# Reshaping a minibinder against a DUF4325 domain-containing protein

The surface covered by this 68-residue minibinder centres on loops and short helical stretches of a DUF4325 domain-containing protein from Methanosarcinales. It mixes exposed aromatic rings with charged groups and small polar side chains. All structures and binding outcomes here are computed predictions, and none has been measured.

Target sequence: MNTLNEKVIRAIRIADHVFRHLAFRESADDLFSYISSLEESDVIIDFSGVESITRSFAHQYLKNKDMSKKRIIERNIPSNVIQMFELVKKQKSERVRIDAEPIEVVDVVCSF

Starting binder: SLLPILLRFFDALDGEGYSEREARYFARAFASHPELLPYLERLKSARTAEEKESIFRQAVEAAERLDQ

The binder's first and fourth helices lie over target residues Val18 to Ser27 and Glu51 to Ser56, while its second helix reaches the target's C-terminal stretch. Each step alters the parent, the best design so far, and is judged against it. Residues belong to the binder unless identified as the target's.

## Step 1: Phe9→Ile + Asp14→Tyr

Phe9 has no steady target contact. Asp14 holds target Arg25 through a salt bridge and backbone hydrogen bonds, and rests against target Ser56. The modelled interaction gets weaker, and the variant has no reliable pose. Losing the charge that pairs with the arginine is a likely cause, although two changes came together.

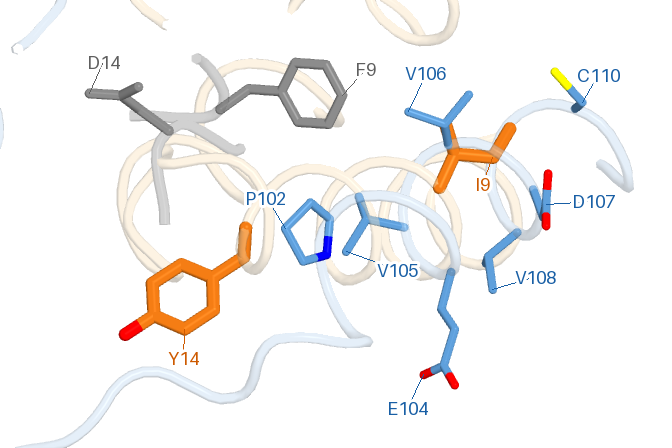
Asp14→Tyr and Phe9→Ile, overlaid on the parent's pose near target Pro102, Val105 and Cys110, with old side chains gray, new ones orange and target residues blue. Dashes in these pictures mark polar contacts in a single prediction; only those that persist from model to model count as bonds in the text.

## Step 2: Asp11→Glu + Glu64→Met

Asp11 sits against target Thr54 and hydrogen-bonds to the target's Arg55 backbone and Ser56. Glu64 pairs with target Arg20 but lies near the like-charged target Glu51. Together the changes weaken the modelled interaction, leaving the placement uncertain. Glutamate may overreach the hydrogen-bonding site, and methionine cannot form a salt bridge.

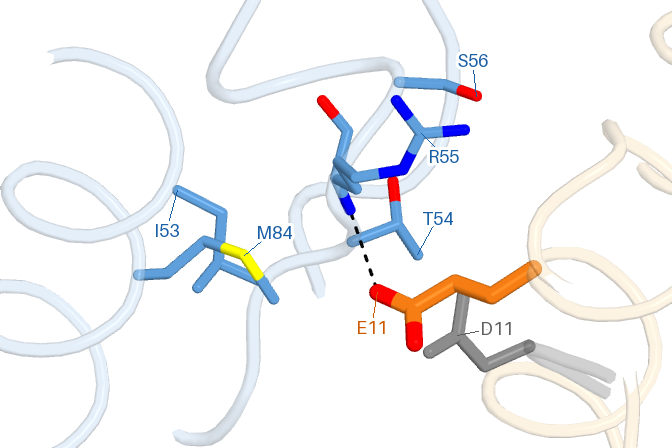
Asp11→Glu beside target Thr54, Arg55 and Ser56.

## Step 3: Leu7→Tyr + Leu37→Ile + Glu53→Ser + Phe56→Tyr

Leu7 grazes target His21, Ser52 and Thr54, while Leu37 makes no lasting contact. Glu53 touches target Phe24 and hydrogen-bonds to target Ser27, and Phe56 nestles among target Phe19, His21, Ala23 and Phe24. The result is a weaker modelled interaction with no dependable pose. Serine may be too short to replace glutamate, or the tyrosines may fit poorly.

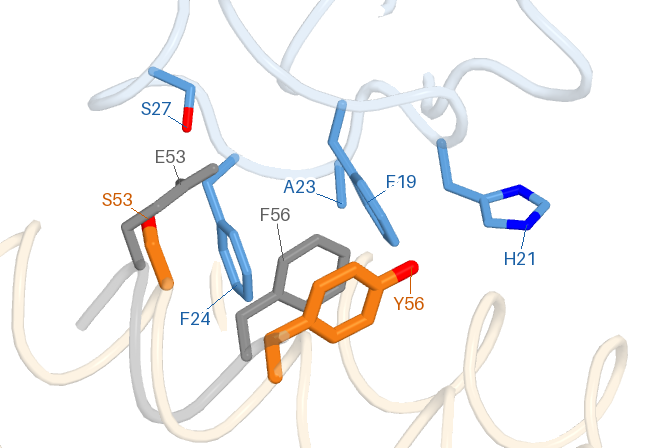
Phe56→Tyr and Glu53→Ser with target Phe19, His21, Phe24 and Ser27.

## Step 4: Tyr18→Met

Tyr18, in the loop after the first helix, leans on target Val105. The modelled interaction gets stronger, and this variant becomes the parent. Met18 touches the same valine, so the contacts do not explain the gain, though a flexible nonpolar chain may settle there more easily than a ring.

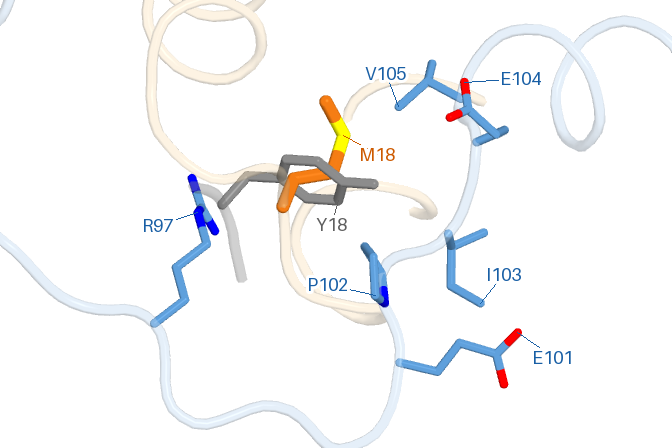
Tyr18→Met near target Ile103, Glu104 and Val105.

## Step 5: Phe9→Tyr + Glu41→Ser

In this parent, Phe9 lies against target Val105 and Glu41 brushes target Cys110. With both changes, the modelled interaction weakens. Neither new residue keeps a steady contact, and Ala27 loses touch with target Val109. Reduced packing along the target's C-terminal stretch may account for the decline.

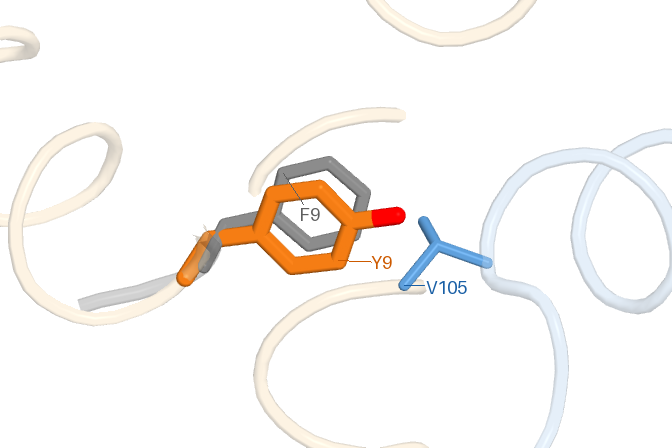
Phe9→Tyr and target Val105.

## Step 6: Asp11→Ile + Ala12→Tyr + Ala27→Met + Glu41→Ile

Asp11 hydrogen-bonds to target Ser56, and Ala12 has no regular partner. Ala27 fits against target Val109 and Phe112, and Glu41 just reaches target Cys110. The modelled interaction gets much weaker, with no convincing pose. Isoleucine cannot supply the aspartate's hydrogen bonds, and enlarging two alanines may add crowding.

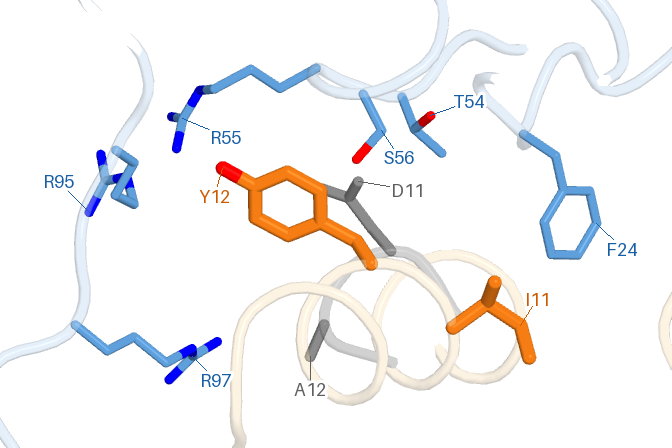
Asp11→Ile and Ala12→Tyr, overlaid on the parent's pose near target Thr54, Ser56 and Arg97.

## Step 7: Met18→Phe + Glu22→His + Phe30→Trp + Glu64→Pro

Met18 touches target Val105, Phe30 touches target Val109, and Glu64 pairs with target Arg20. Glu22 has no stable contact. This combination sharply weakens the modelled interaction, and the binder cannot be placed with confidence. Proline removes a salt bridge and tends to disrupt helices, but the larger rings could also contribute.

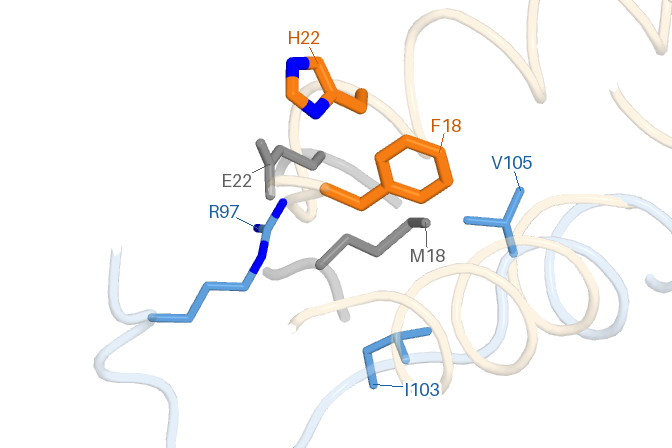
Glu22→His and Met18→Phe, overlaid on the parent's pose near target Arg97, Ile103 and Val105.

## Step 8: Leu3→Ile + Ala49→Asn

Leu3 rests on target His21, and Ala49, early in the fourth helix, rests on target Glu26. The modelled interaction becomes much stronger, and both changes carry forward. Ile3 only skims the histidine, whereas Asn49 keeps its contact and adds a hydrogen bond to target Ser27. A short amide plausibly suits this polar edge. However, Lys44 also gains a salt bridge with target Asp107, so the credit cannot be assigned.

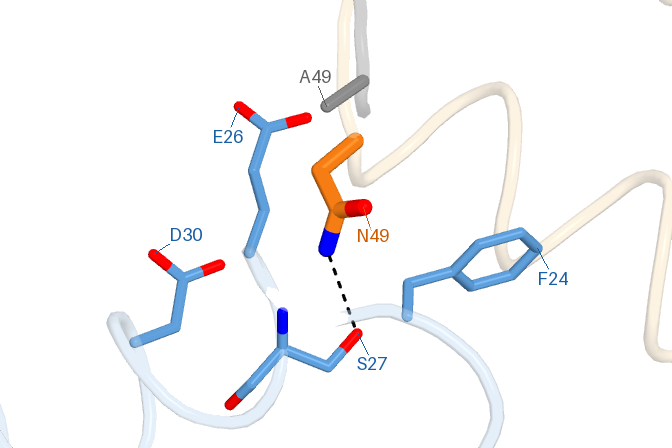
Ala49→Asn beside target Glu26, Ser27 and Asp30.

## Step 9: Ala12→Gly + Lys44→His + Arg57→Met + Val60→Ala

Ala12 has no steady partner, while Lys44 meets target Ile103, Val106 and Asp107. Arg57 hydrogen-bonds to the target's Val18 backbone and lies on target Phe19. Val60 covers target Phe19 and His21. A far weaker modelled interaction follows, in a different pose. Gly12 and His44 make no lasting contacts, Met57 moves to target His21, and Ala60 grazes target Ala23 and Phe24. Losing polar anchors and packing together probably unseats the binder.

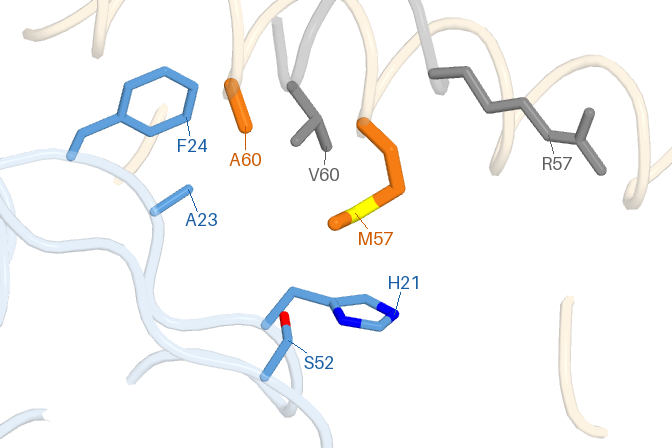
Val60→Ala and Arg57→Met near target His21, Ala23 and Phe24, with the parent laid onto the variant's pose.

## Step 10: Asp11→Asn + Asp14→Glu + Glu41→Trp + Lys44→Val

Asp11 and Asp14 grip target Ser56 and Arg25, respectively. Glu41 touches target Cys110, and Lys44 pairs with target Asp107. The modelled interaction weakens greatly, and no trustworthy pose emerges. The aspartate replacements look conservative, but one removes charge and the other adds length. Either could matter, as could the changes at 41 and 44.

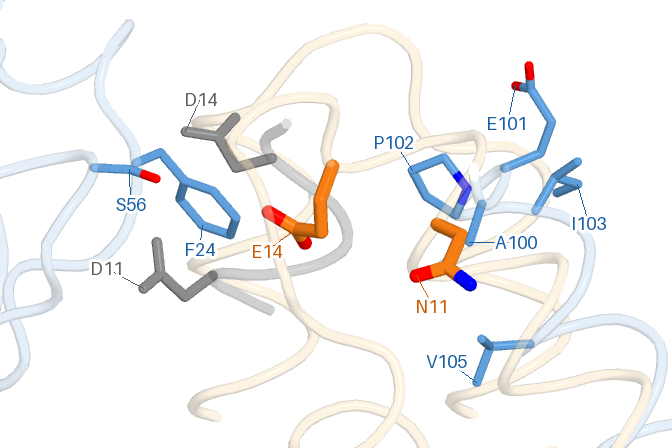
Asp14→Glu and Asp11→Asn, overlaid on the parent's pose near target Phe24, Ser56 and Ile103.

## Step 11: Leu7→Met + His33→Tyr + Ser45→Arg + Phe56→Leu

Leu7 contacts target Thr54, and Phe56 sits among target Phe19, His21, Ala23 and Phe24. His33 and Ser45 have no consistent partners. Here the modelled interaction strengthens, and all four changes enter the parent.

Met7 spans target His21, Ala23, Ser52 and Thr54, while Leu56 keeps only the two phenylalanines. Tyr33 and Arg45 still lack steady contacts, and Phe30 leaves target Val109. Methionine seems to take over surface vacated by the ring at 56, so these two changes may be complementary.

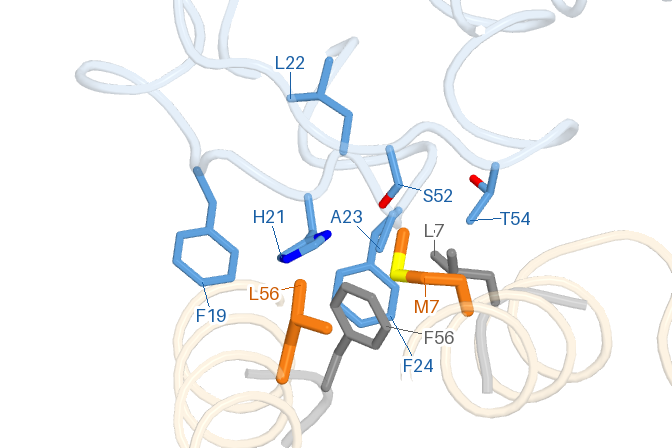
Phe56→Leu and Leu7→Met among target Phe19, His21, Ala23, Phe24 and Thr54.

## Step 12: Asp11→Ser

Asp11 touches target Thr54 and Arg55, hydrogen-bonding to the target's backbone at 55 and 56 and to its Ser56 side chain. The modelled interaction gets weaker. Ser11 retains only the threonine contact, and Asp14 loses its salt bridge with target Arg25. This single change suggests that aspartate's charge and reach both satisfy the local hydrogen-bond donors and help position its neighbour.

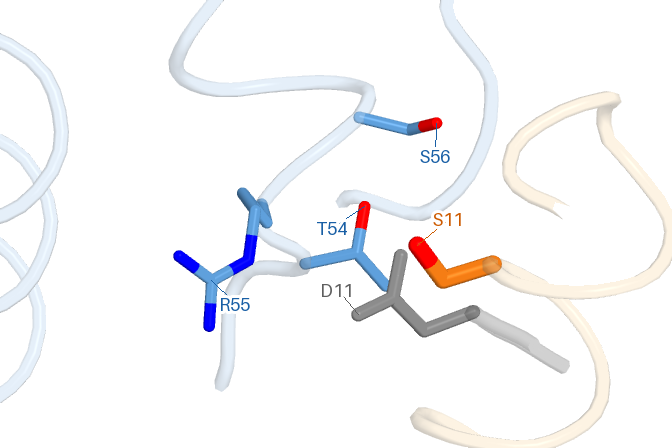
Asp11→Ser with target Thr54, Arg55 and Ser56.

## Step 13: Asp14→Pro + Arg57→His

Asp14 engages target Phe24 and Arg25, while Arg57 reaches target Val18 and Phe19. The pair makes the modelled interaction far weaker, without a credible pose. Proline lacks both the carboxylate and a backbone NH, and histidine is probably too short to bond as arginine does.

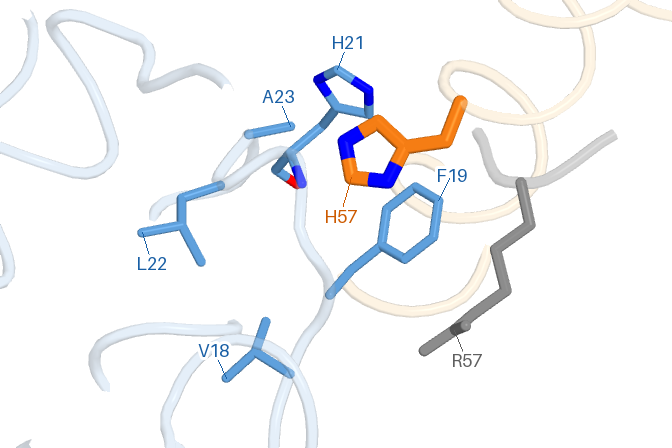
Arg57→His, overlaid on the parent's pose near target Val18, Phe19 and His21.

## Step 14: Glu16→Gly + Phe30→Ile

Glu16 now only brushes target Arg25 and Arg55, and Phe30 has no steady contact. The modelled interaction is essentially unchanged, so the parent stays. Gly16 grazes target Arg25 and Ser56. Ile30 lightly touches target Val109, and Ala27 regains contact with it, but Asp11 loses its bond to the target's Arg55 backbone. These small gains and losses may cancel.

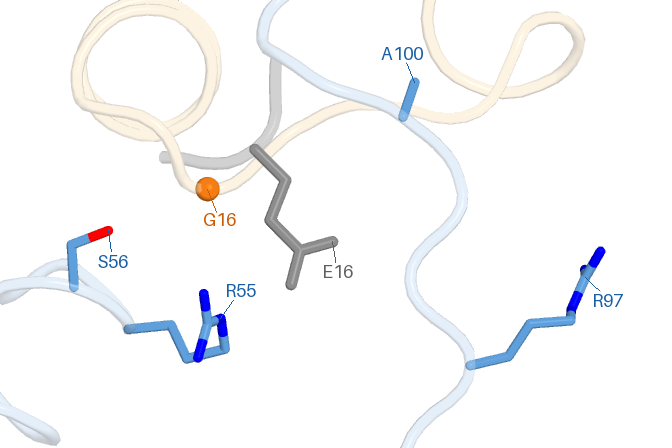
Glu16→Gly near target Arg55, Ser56 and Arg97.

## Step 15: Leu43→Ala + Lys52→Arg

Leu43 makes no regular target contact, and Lys52 lies against target Phe24. The modelled interaction grows stronger, and both changes are kept. In a shifted pose, Arg52 retains that packing and adds a salt bridge to target Glu26, although Asp11 loses its bond to the target's Arg55 backbone. Arginine's broad charged tip likely suits a site where a ring adjoins an acid. Ala43 still has no steady contact but could contribute indirectly.

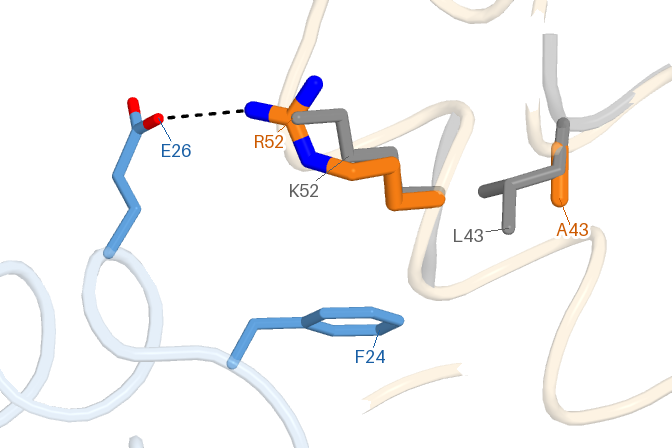
Lys52→Arg and Leu43→Ala with target Phe24 and Glu26, the parent laid onto the variant's pose.

## Step 16: Asn49→Trp

Asn49 touches target Glu26 and hydrogen-bonds to target Ser27. After this change the modelled interaction is much weaker. The pose shifts, and Trp49 finds no stable partner. Arg52 loses its salt bridge, Glu53 its hydrogen bond, and Val60 its contact with target Phe19. The bulky ring apparently cannot fit here without displacing the fourth helix.

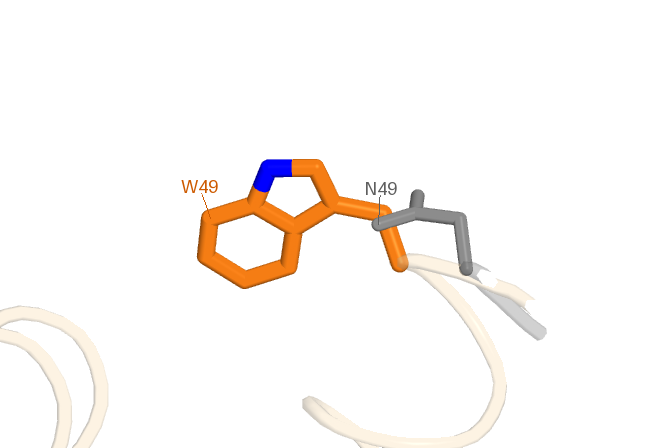
Asn49→Trp, with the parent laid onto the variant's pose.

## Step 17: Asp14→Tyr

Asp14 lies against target Phe24 and Ser56, with its salt bridge and hydrogen bonds to target Arg25. The modelled interaction weakens severely. Tyr14 has no lasting contact in the shifted pose, and Asp11 loses its bond to the target's Ser56 backbone. Together with step 12, this suggests that the two aspartates support each other.

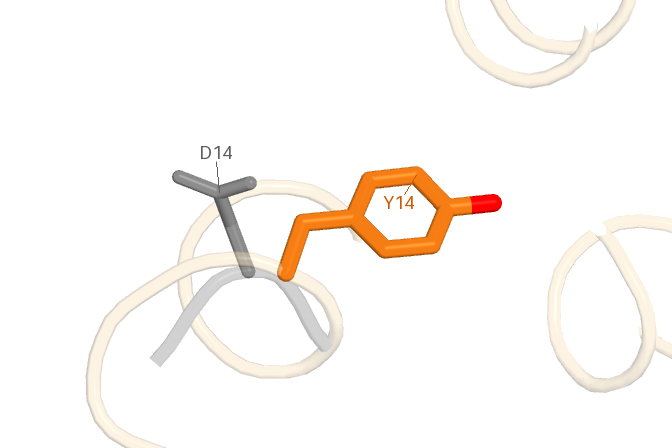
Asp14→Tyr, with the parent laid onto the variant's pose.

## Step 18: Asn49→Gln + Arg57→Lys

Asn49 meets target Glu26 and Ser27, while Arg57 bonds to the target's Val18 backbone and rests on target Phe19. These changes give a weaker modelled interaction. Gln49 preserves the asparagine's contacts and adds target Phe24, whereas Lys57 keeps the packing but loses the hydrogen bond. That loss is the likelier cause, though neither change was tried alone.

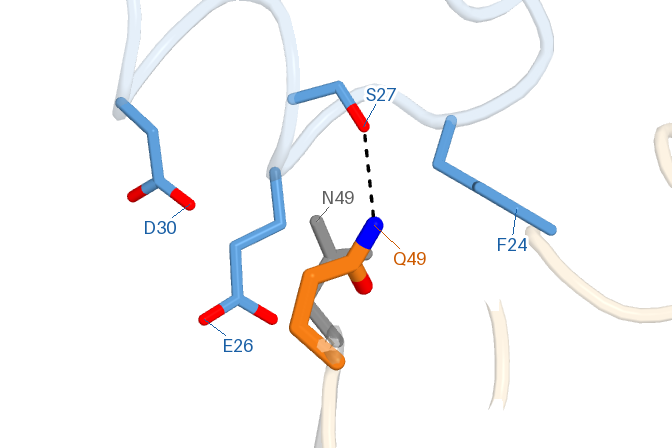
Asn49→Gln beside target Phe24, Glu26 and Ser27.

## The resulting design

The best design comes from step 15 and carries Leu3→Ile + Leu7→Met + Tyr18→Met + His33→Tyr + Leu43→Ala + Ser45→Arg + Ala49→Asn + Lys52→Arg + Phe56→Leu. Its modelled interaction is far stronger than the starting binder's, and its interface is predicted with confidence.

Final binder: SLIPILMRFFDALDGEGMSEREARYFARAFASYPELLPYLERAKRARTNEERESILRQAVEAAERLDQ

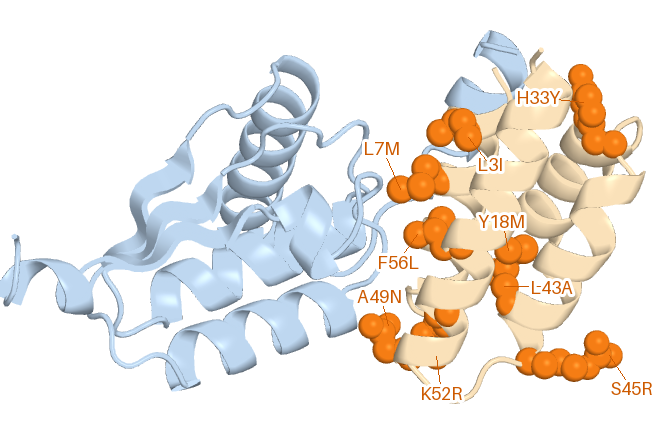
The final complex, with the target pale blue, the binder pale orange and side chains that differ from the start as orange spheres.

## What this target wants from a binder

The predictions favor short acidic side chains on the first helix: Asp11 for target Ser56 and Asp14 for target Arg25. Every variant replacing either has a weaker modelled interaction, including single changes at each position.

They also favor nonpolar packing over target Phe19, His21, Ala23 and Phe24, shared among Met7, Phe10, Leu56 and Val60. Around that patch, Asn49 and Glu53 hydrogen-bond to target Ser27, Arg52 pairs with target Glu26, Arg57 reaches the target's Val18 backbone, and Glu64 pairs with target Arg20. Support for these preferences is less direct, since it comes mostly from modelled contacts and combined changes.

The predictions argue against bulky rings at 14 and 49 and, more tentatively, against prolines in the contacting helices or replacing Arg57, even with lysine. What they favor overall is a closely fitted nonpolar centre, bordered by polar side chains with the charge and reach to meet their partners.